# Shaping a nanobody against a superinfection exclusion protein

A phenylalanine sits in a loop of this bacterial superinfection exclusion protein, at a site that also includes a strand tryptophan and a glutamate-rich helix. The binder is a nanobody, numbered sequentially along its chain. All structures and binding effects here are computed, not measured, and may be mistaken.

Target: MTKKLRIWHVPQVPGERMIVEVPDLASARLVLNTLAQYDLFQLEQNIKPDFANAQGLEVLDPATGEWEDWYDDETGLSFEEYCIEGYLDQPTDSE

Starting nanobody: QVQLVESGGGLVQPGRSLRLSCAASGYGIGFAFVAWYRQAPGKQRELVASINYRGRTRYADSVKGRFTISRDNGKNTVYLQMNSLKPEDTAVYYCNVWTPGYWGQGTQVTVSS

A model of the two together, with the target as the first chain:
Amino acid sequence: MTKKLRIWHVPQVPGERMIVEVPDLASARLVLNTLAQYDLFQLEQNIKPDFANAQGLEVLDPATGEWEDWYDDETGLSFEEYCIEGYLDQPTDSE
Amino acid sequence: QVQLVESGGGLVQPGRSLRLSCAASGYGIGFAFVAWYRQAPGKQRELVASINYRGRTRYADSVKGRFTISRDNGKNTVYLQMNSLKPEDTAVYYCNVWTPGYWGQGTQVTVSS
């Protein structure tokens, strides 16, 4: 069963979560980085005076139908740690 | 403008303690994913401690039980309390906010007799 993924983003806490379904972890990282860069762009362009964002990656548990925080099965790392540690930048077998 | 500024580093004897600060400006750090990294000469940068948006913390095995990461939202600052310091803790310590991807300039910690 292919696991379903979504990111959530709050550009200014407290606030509503913006939800984006994503097909894979690389897409999740791109969307989260882009949304955070847009918050920064708005600050730099004087569209808003500051920002305090929050974001994350969730996975659908097919047994419960509930969205839960994503953790890597092997390392137990959160998505933020997984990205910072460079796991998405590691070579594949074809490299 | 977003800035992260580390402070609190220095030269200390083994067994002593230091508290590092990572102060943010232009950005509310209260729900950010914030991590402390360190890099010793000739070694790769390594994760030391992190705190997530819910306040959940994680530590490298080499510092677990000795170091504590915390956040004070009233001061928009993240701390690293480093107890029982060892010579192998000698490094430049950096704070990082994962998204939008800011790093401080680092603060030197030297543990030596």

Each mutant carries substitutions in the nanobody and is compared with the current lead, initially the starting design.

## 1. G26->I

Q: Does G26->I make a better binder?

A: No, it is predicted to be about the same. In CDR1, glycine only grazes target L43, D50 and F51. Isoleucine rests against L43, but binder Y27 loses its hydrogen bond to target N53, possibly offsetting the gain. The current lead stays.

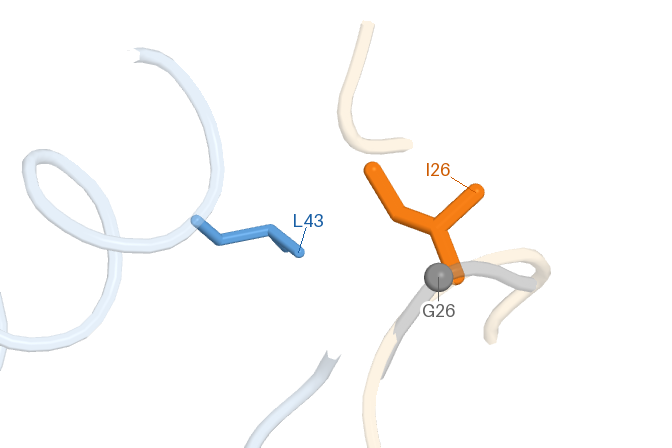
G26->I beside target L43, with the old side chain gray, the new one orange and target residues blue. In every panel, a dashed line is a polar contact in that particular model; the text follows the consensus of the predictions, so the two can differ.

## 2. F33->L + Y53->R

Q: Is binding lost with F33->L + Y53->R?

A: No, predicted binding improves. In CDR1, leucine keeps phenylalanine's contacts with target E80, E81 and I84. In CDR2, arginine lies against target W8 as tyrosine did, adding a salt bridge to E80 and a hydrogen bond to the Q55 backbone. Positive charge plausibly suits this acidic patch, though neither substitution is tested alone. This mutant becomes the current lead.

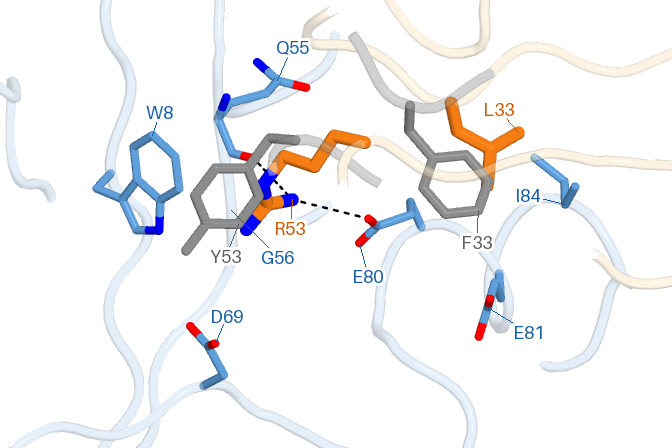
F33->L + Y53->R with target W8, Q55, E80, E81 and I84.

## 3. G28->Q + R58->F

Q: Could you check whether G28->Q + R58->F gives the target a stronger partner?

A: No, a far weaker one is predicted, with no reliable placement on the target. In the current lead, CDR1's G28 bonds backbone to backbone with target F51, while CDR2's R58 touches target L77 and E81 and pairs with E85. Phenylalanine cannot make that salt bridge, but either substitution could be responsible.

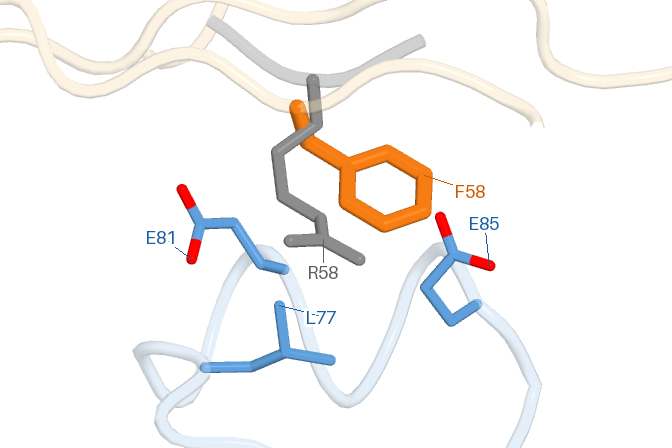
R58->F with target L77, E81 and E85.

## 4. L33->R

Q: Does L33->R help or harm binding?

A: It harms predicted binding greatly, leaving the complex's arrangement uncertain. Leucine nestles against target E80, E81 and I84. Despite the nearby acids, a long, charged side chain probably fits poorly beside the hydrophobic I84.

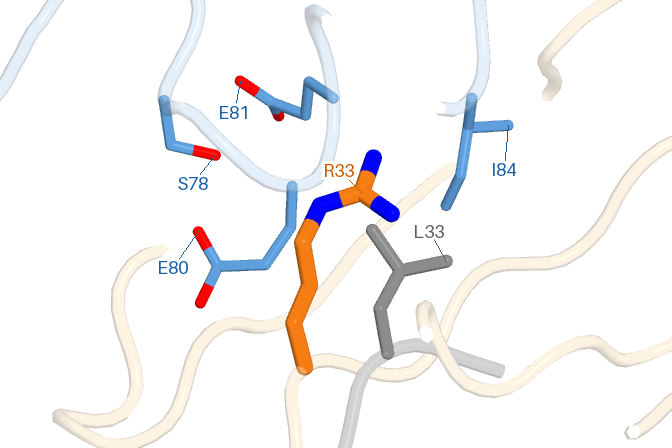
L33->R with target E80, E81 and I84.

## 5. R58->H

Q: Does R58->H improve this binder?

A: No, it is predicted to be much worse, and no dependable binding geometry emerges. Histidine is shorter than arginine and mostly uncharged, so it probably cannot keep the salt bridge to target E85.

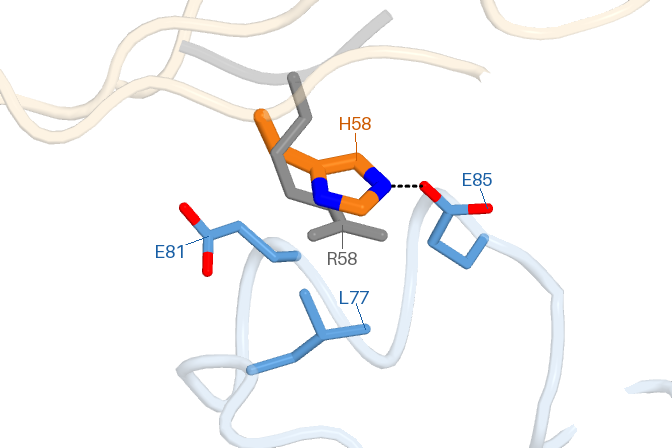
R58->H with target L77, E81 and E85.

## 6. Y27->F + S50->G

Q: Does binding decline with Y27->F + S50->G?

A: Yes, predicted binding falls sharply, and the nanobody cannot be placed with confidence. CDR1's Y27 leans on target F51, while CDR2's S50 only brushes target I84. Each substitution removes a hydroxyl, but these contacts do not explain so large a loss.

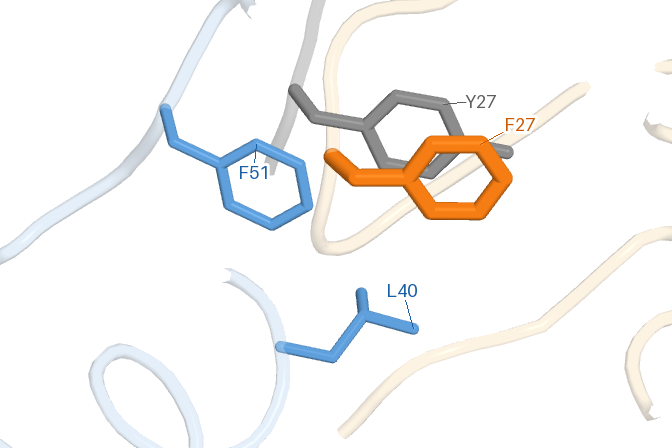
Y27->F with target L40 and F51.

## 7. G101->L

Q: Does G101->L give the target a stronger partner?

A: Yes, a far stronger one is predicted. This CDR3 glycine has no steady target contact, and leucine merely grazes target Q37. Elsewhere, backbone hydrogen bonds appear from binder G26 to target F51 and from binder T99 to target N53. The benefit may be indirect, with leucine restricting a flexible loop. This mutant becomes the current lead.

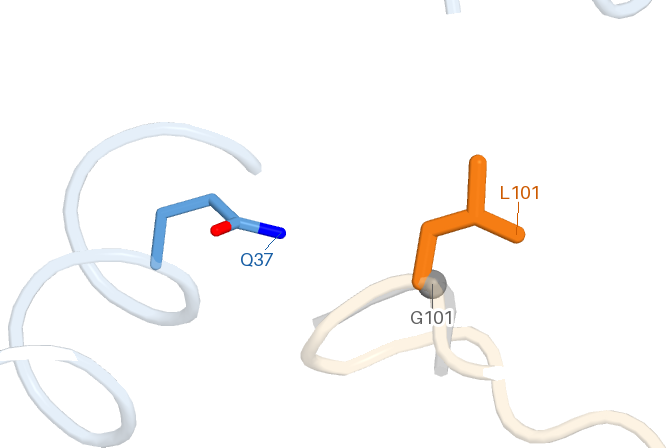
G101->L beside target Q37.

## 8. A32->K + N52->T

Q: Plainly put, does A32->K + N52->T help or harm?

A: Neither, really, in the prediction. In CDR1, lysine hydrogen-bonds to target N53 and Q55, where alanine had no steady contact. In CDR2, threonine still touches target E81 but lacks asparagine's hydrogen bond, and binder T99 loses its bond to target N53. Gains and losses may cancel, and the current lead stays.

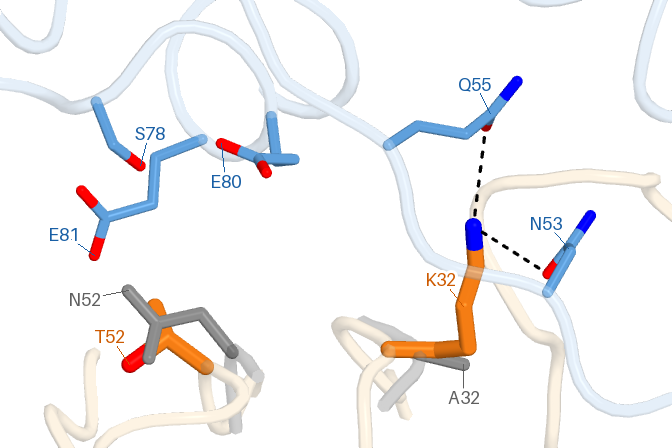
A32->K + N52->T with target N53, Q55 and E81.

## 9. Y27->T

Q: Is the nanobody a better binder with Y27->T?

A: No, a far worse one is predicted. Threonine still touches target F51 and adds a hydrogen bond to its backbone, while binder T99 loses its bond to target N53. A small side chain may be a poor replacement for tyrosine's broad ring.

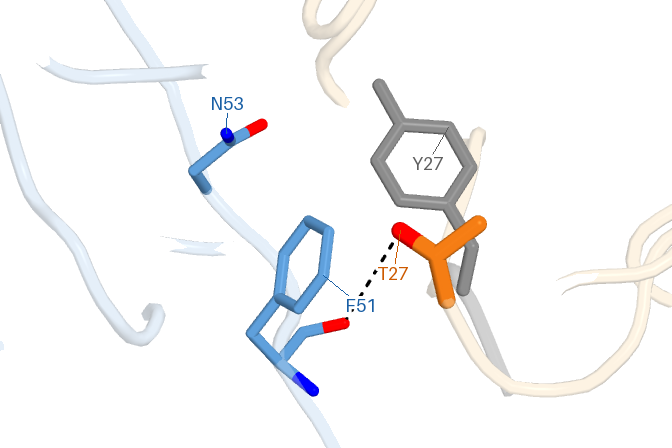
Y27->T with target F51 and N53.

## 10. R54->Y

Q: Is binding lost with R54->Y?

A: No, predicted binding is roughly preserved. This CDR2 arginine forms a salt bridge with target D69, which tyrosine only skims. That charge pair appears dispensable, but the current lead is kept.

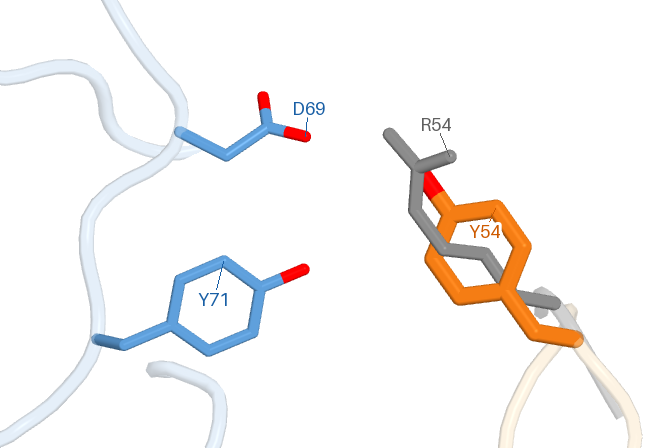
R54->Y with target D69 and Y71.

## 11. A35->L + W98->K

Q: Would A35->L + W98->K give the target a stronger partner?

A: No, a weaker one is predicted. In CDR1, leucine presses on target I84, which alanine scarcely reached. In CDR3, tryptophan spans target R29, C83 and I84, whereas lysine retains only I84. Losing the ring may matter, though crowding by leucine is also possible.

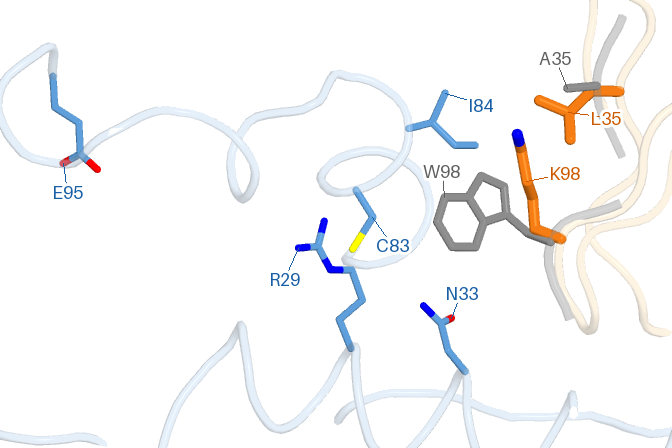
A35->L + W98->K with target R29, C83 and I84.

## 12. G28->F + R53->I

Q: Does G28->F + R53->I help binding or harm it?

A: It does great harm to predicted binding. Neither new residue holds a steady target contact. Position 28 loses its backbone bond to target F51, and position 53 loses both target W8 and the E80 salt bridge. Either loss could contribute.

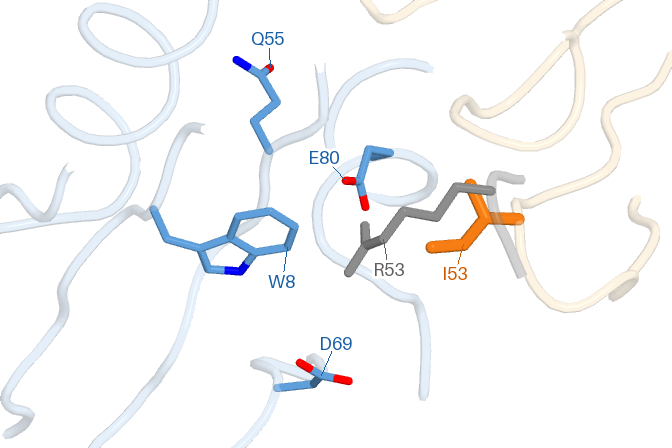
R53->I with target W8, Q55 and E80.

## 13. G28->T

Q: Does G28->T make a better binder?

A: No, a much worse one is predicted. Threonine keeps the backbone bond to target F51 and adds contact with target A52, so the contacts do not explain the drop. Glycine may allow a loop shape that threonine strains.

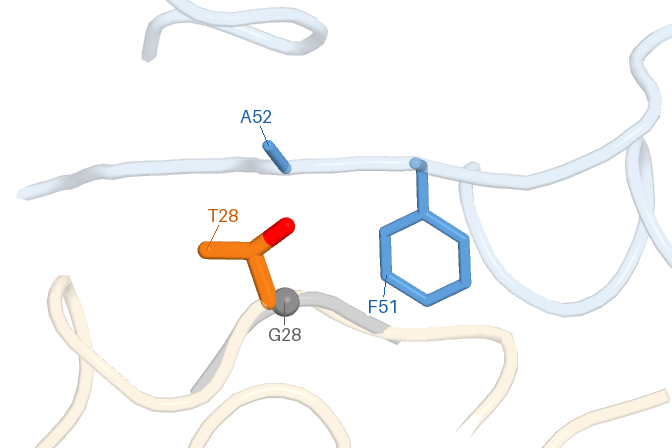
G28->T with target F51 and A52.

## 14. L33->M + W98->F

Q: Does binding suffer with L33->M + W98->F?

A: Yes, predicted binding drops steeply. Methionine keeps leucine's contacts with target E80, E81 and I84, but phenylalanine holds only I84, giving up tryptophan's reach to R29 and C83. The smaller ring is a plausible cause, though it is not tested alone.

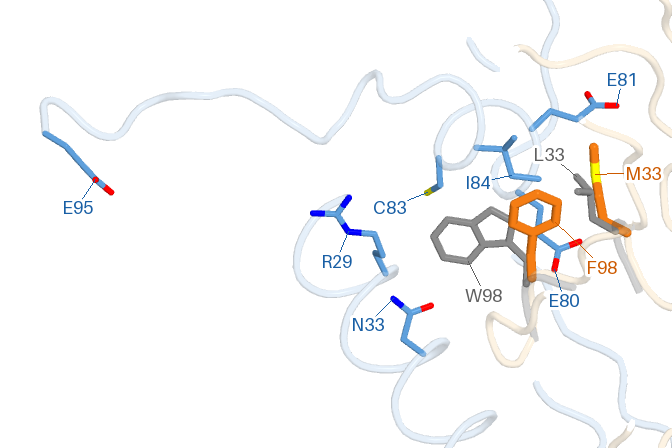
L33->M + W98->F with target R29, E80, E81, C83 and I84.

## 15. G28->T + A32->K

Q: Could you check whether G28->T + A32->K gives the target a stronger partner?

A: No, a roughly equivalent one is predicted. Threonine behaves as in mutant 13, and lysine again hydrogen-bonds to target N53 and Q55. Since G28->T alone fares far worse, lysine appears to compensate, perhaps by anchoring CDR1. The current lead stays.

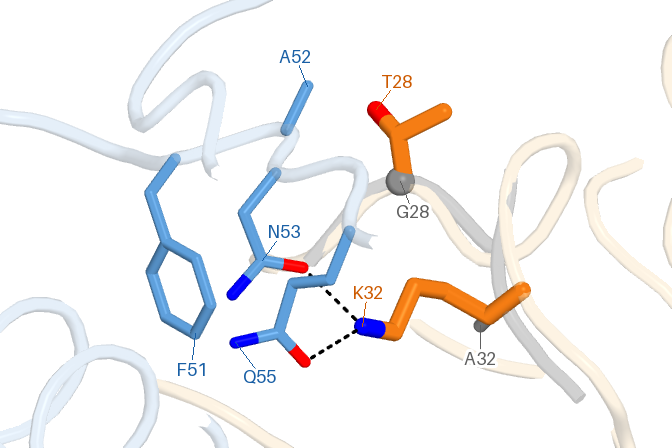
G28->T + A32->K with target F51, A52, N53 and Q55.

## 16. G28->A + T99->R

Q: Is G28->A + T99->R a help or a harm?

A: A large harm is predicted. Alanine loses glycine's backbone bond to target F51. In CDR3, arginine reaches target A36 and hydrogen-bonds to Q55, but lacks threonine's backbone bond to target N53. The new side-chain contacts seem not to repay the backbone losses, though blame cannot be divided.

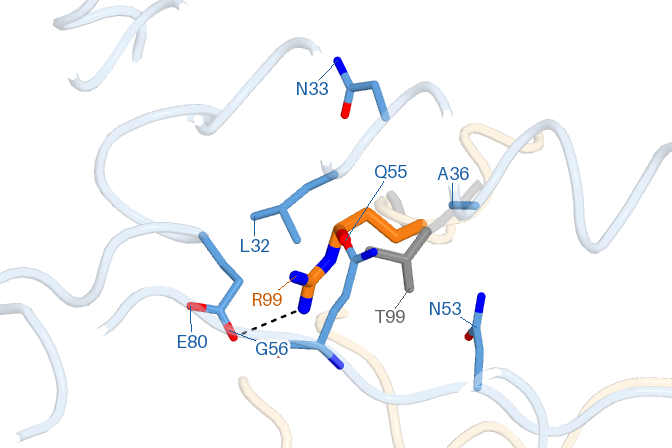
T99->R with target A36, N53 and Q55.

## 17. R58->E

Q: Does R58->E make this a better binder?

A: No, it is predicted to be far worse. Glutamate still touches target L77, but loses the E85 salt bridge and puts negative charge near target E81. Repulsion probably compounds the loss of arginine's charge pairing.

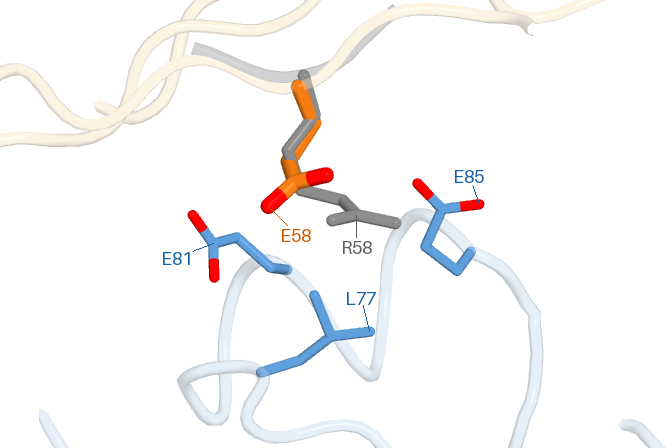
R58->E with target L77, E81 and E85.

## What this target wants

The best design is mutant 7, carrying F33->L + Y53->R + G101->L. It is predicted to bind far better than the start, with moderate confidence in the modelled interface.

Final nanobody: QVQLVESGGGLVQPGRSLRLSCAASGYGIGFALVAWYRQAPGKQRELVASINRRGRTRYADSVKGRFTISRDNGKNTVYLQMNSLKPEDTAVYYCNVWTPLYWGQGTQVTVSS

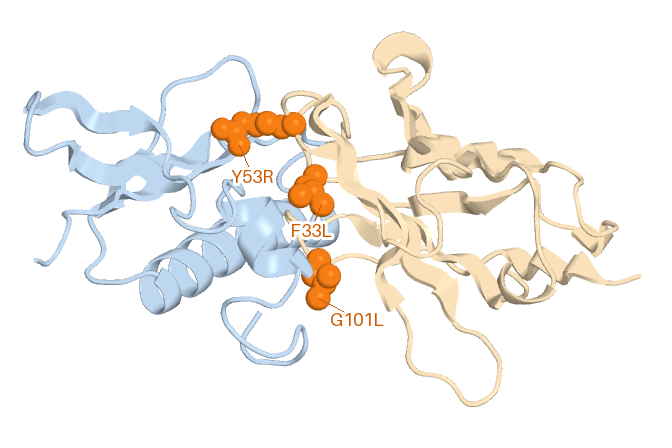
The whole final complex, with the target pale blue, the binder pale orange and side chains that differ from the start as orange spheres.

Along the target's acidic helix, the predictions favor arginine at binder position 58, facing E85, and at 53, between W8 and E80. Around target I84 they favor hydrophobic side chains, with leucine at binder 33 and tryptophan at 98, although the evidence for 53 and 98 comes from paired substitutions.

At the target's F51 loop, they favor binder Y27 and backbone hydrogen bonds from binder G26, G28 and T99. Leucine is favored over glycine at binder 101 despite little direct contact, while binder 54 tolerates losing its charge.

The predictions argue against arginine at binder 33, histidine or glutamate at 58, threonine at 27, and smaller side chains at 98. Replacing binder G28 is also disfavored, with threonine tolerated only alongside K32.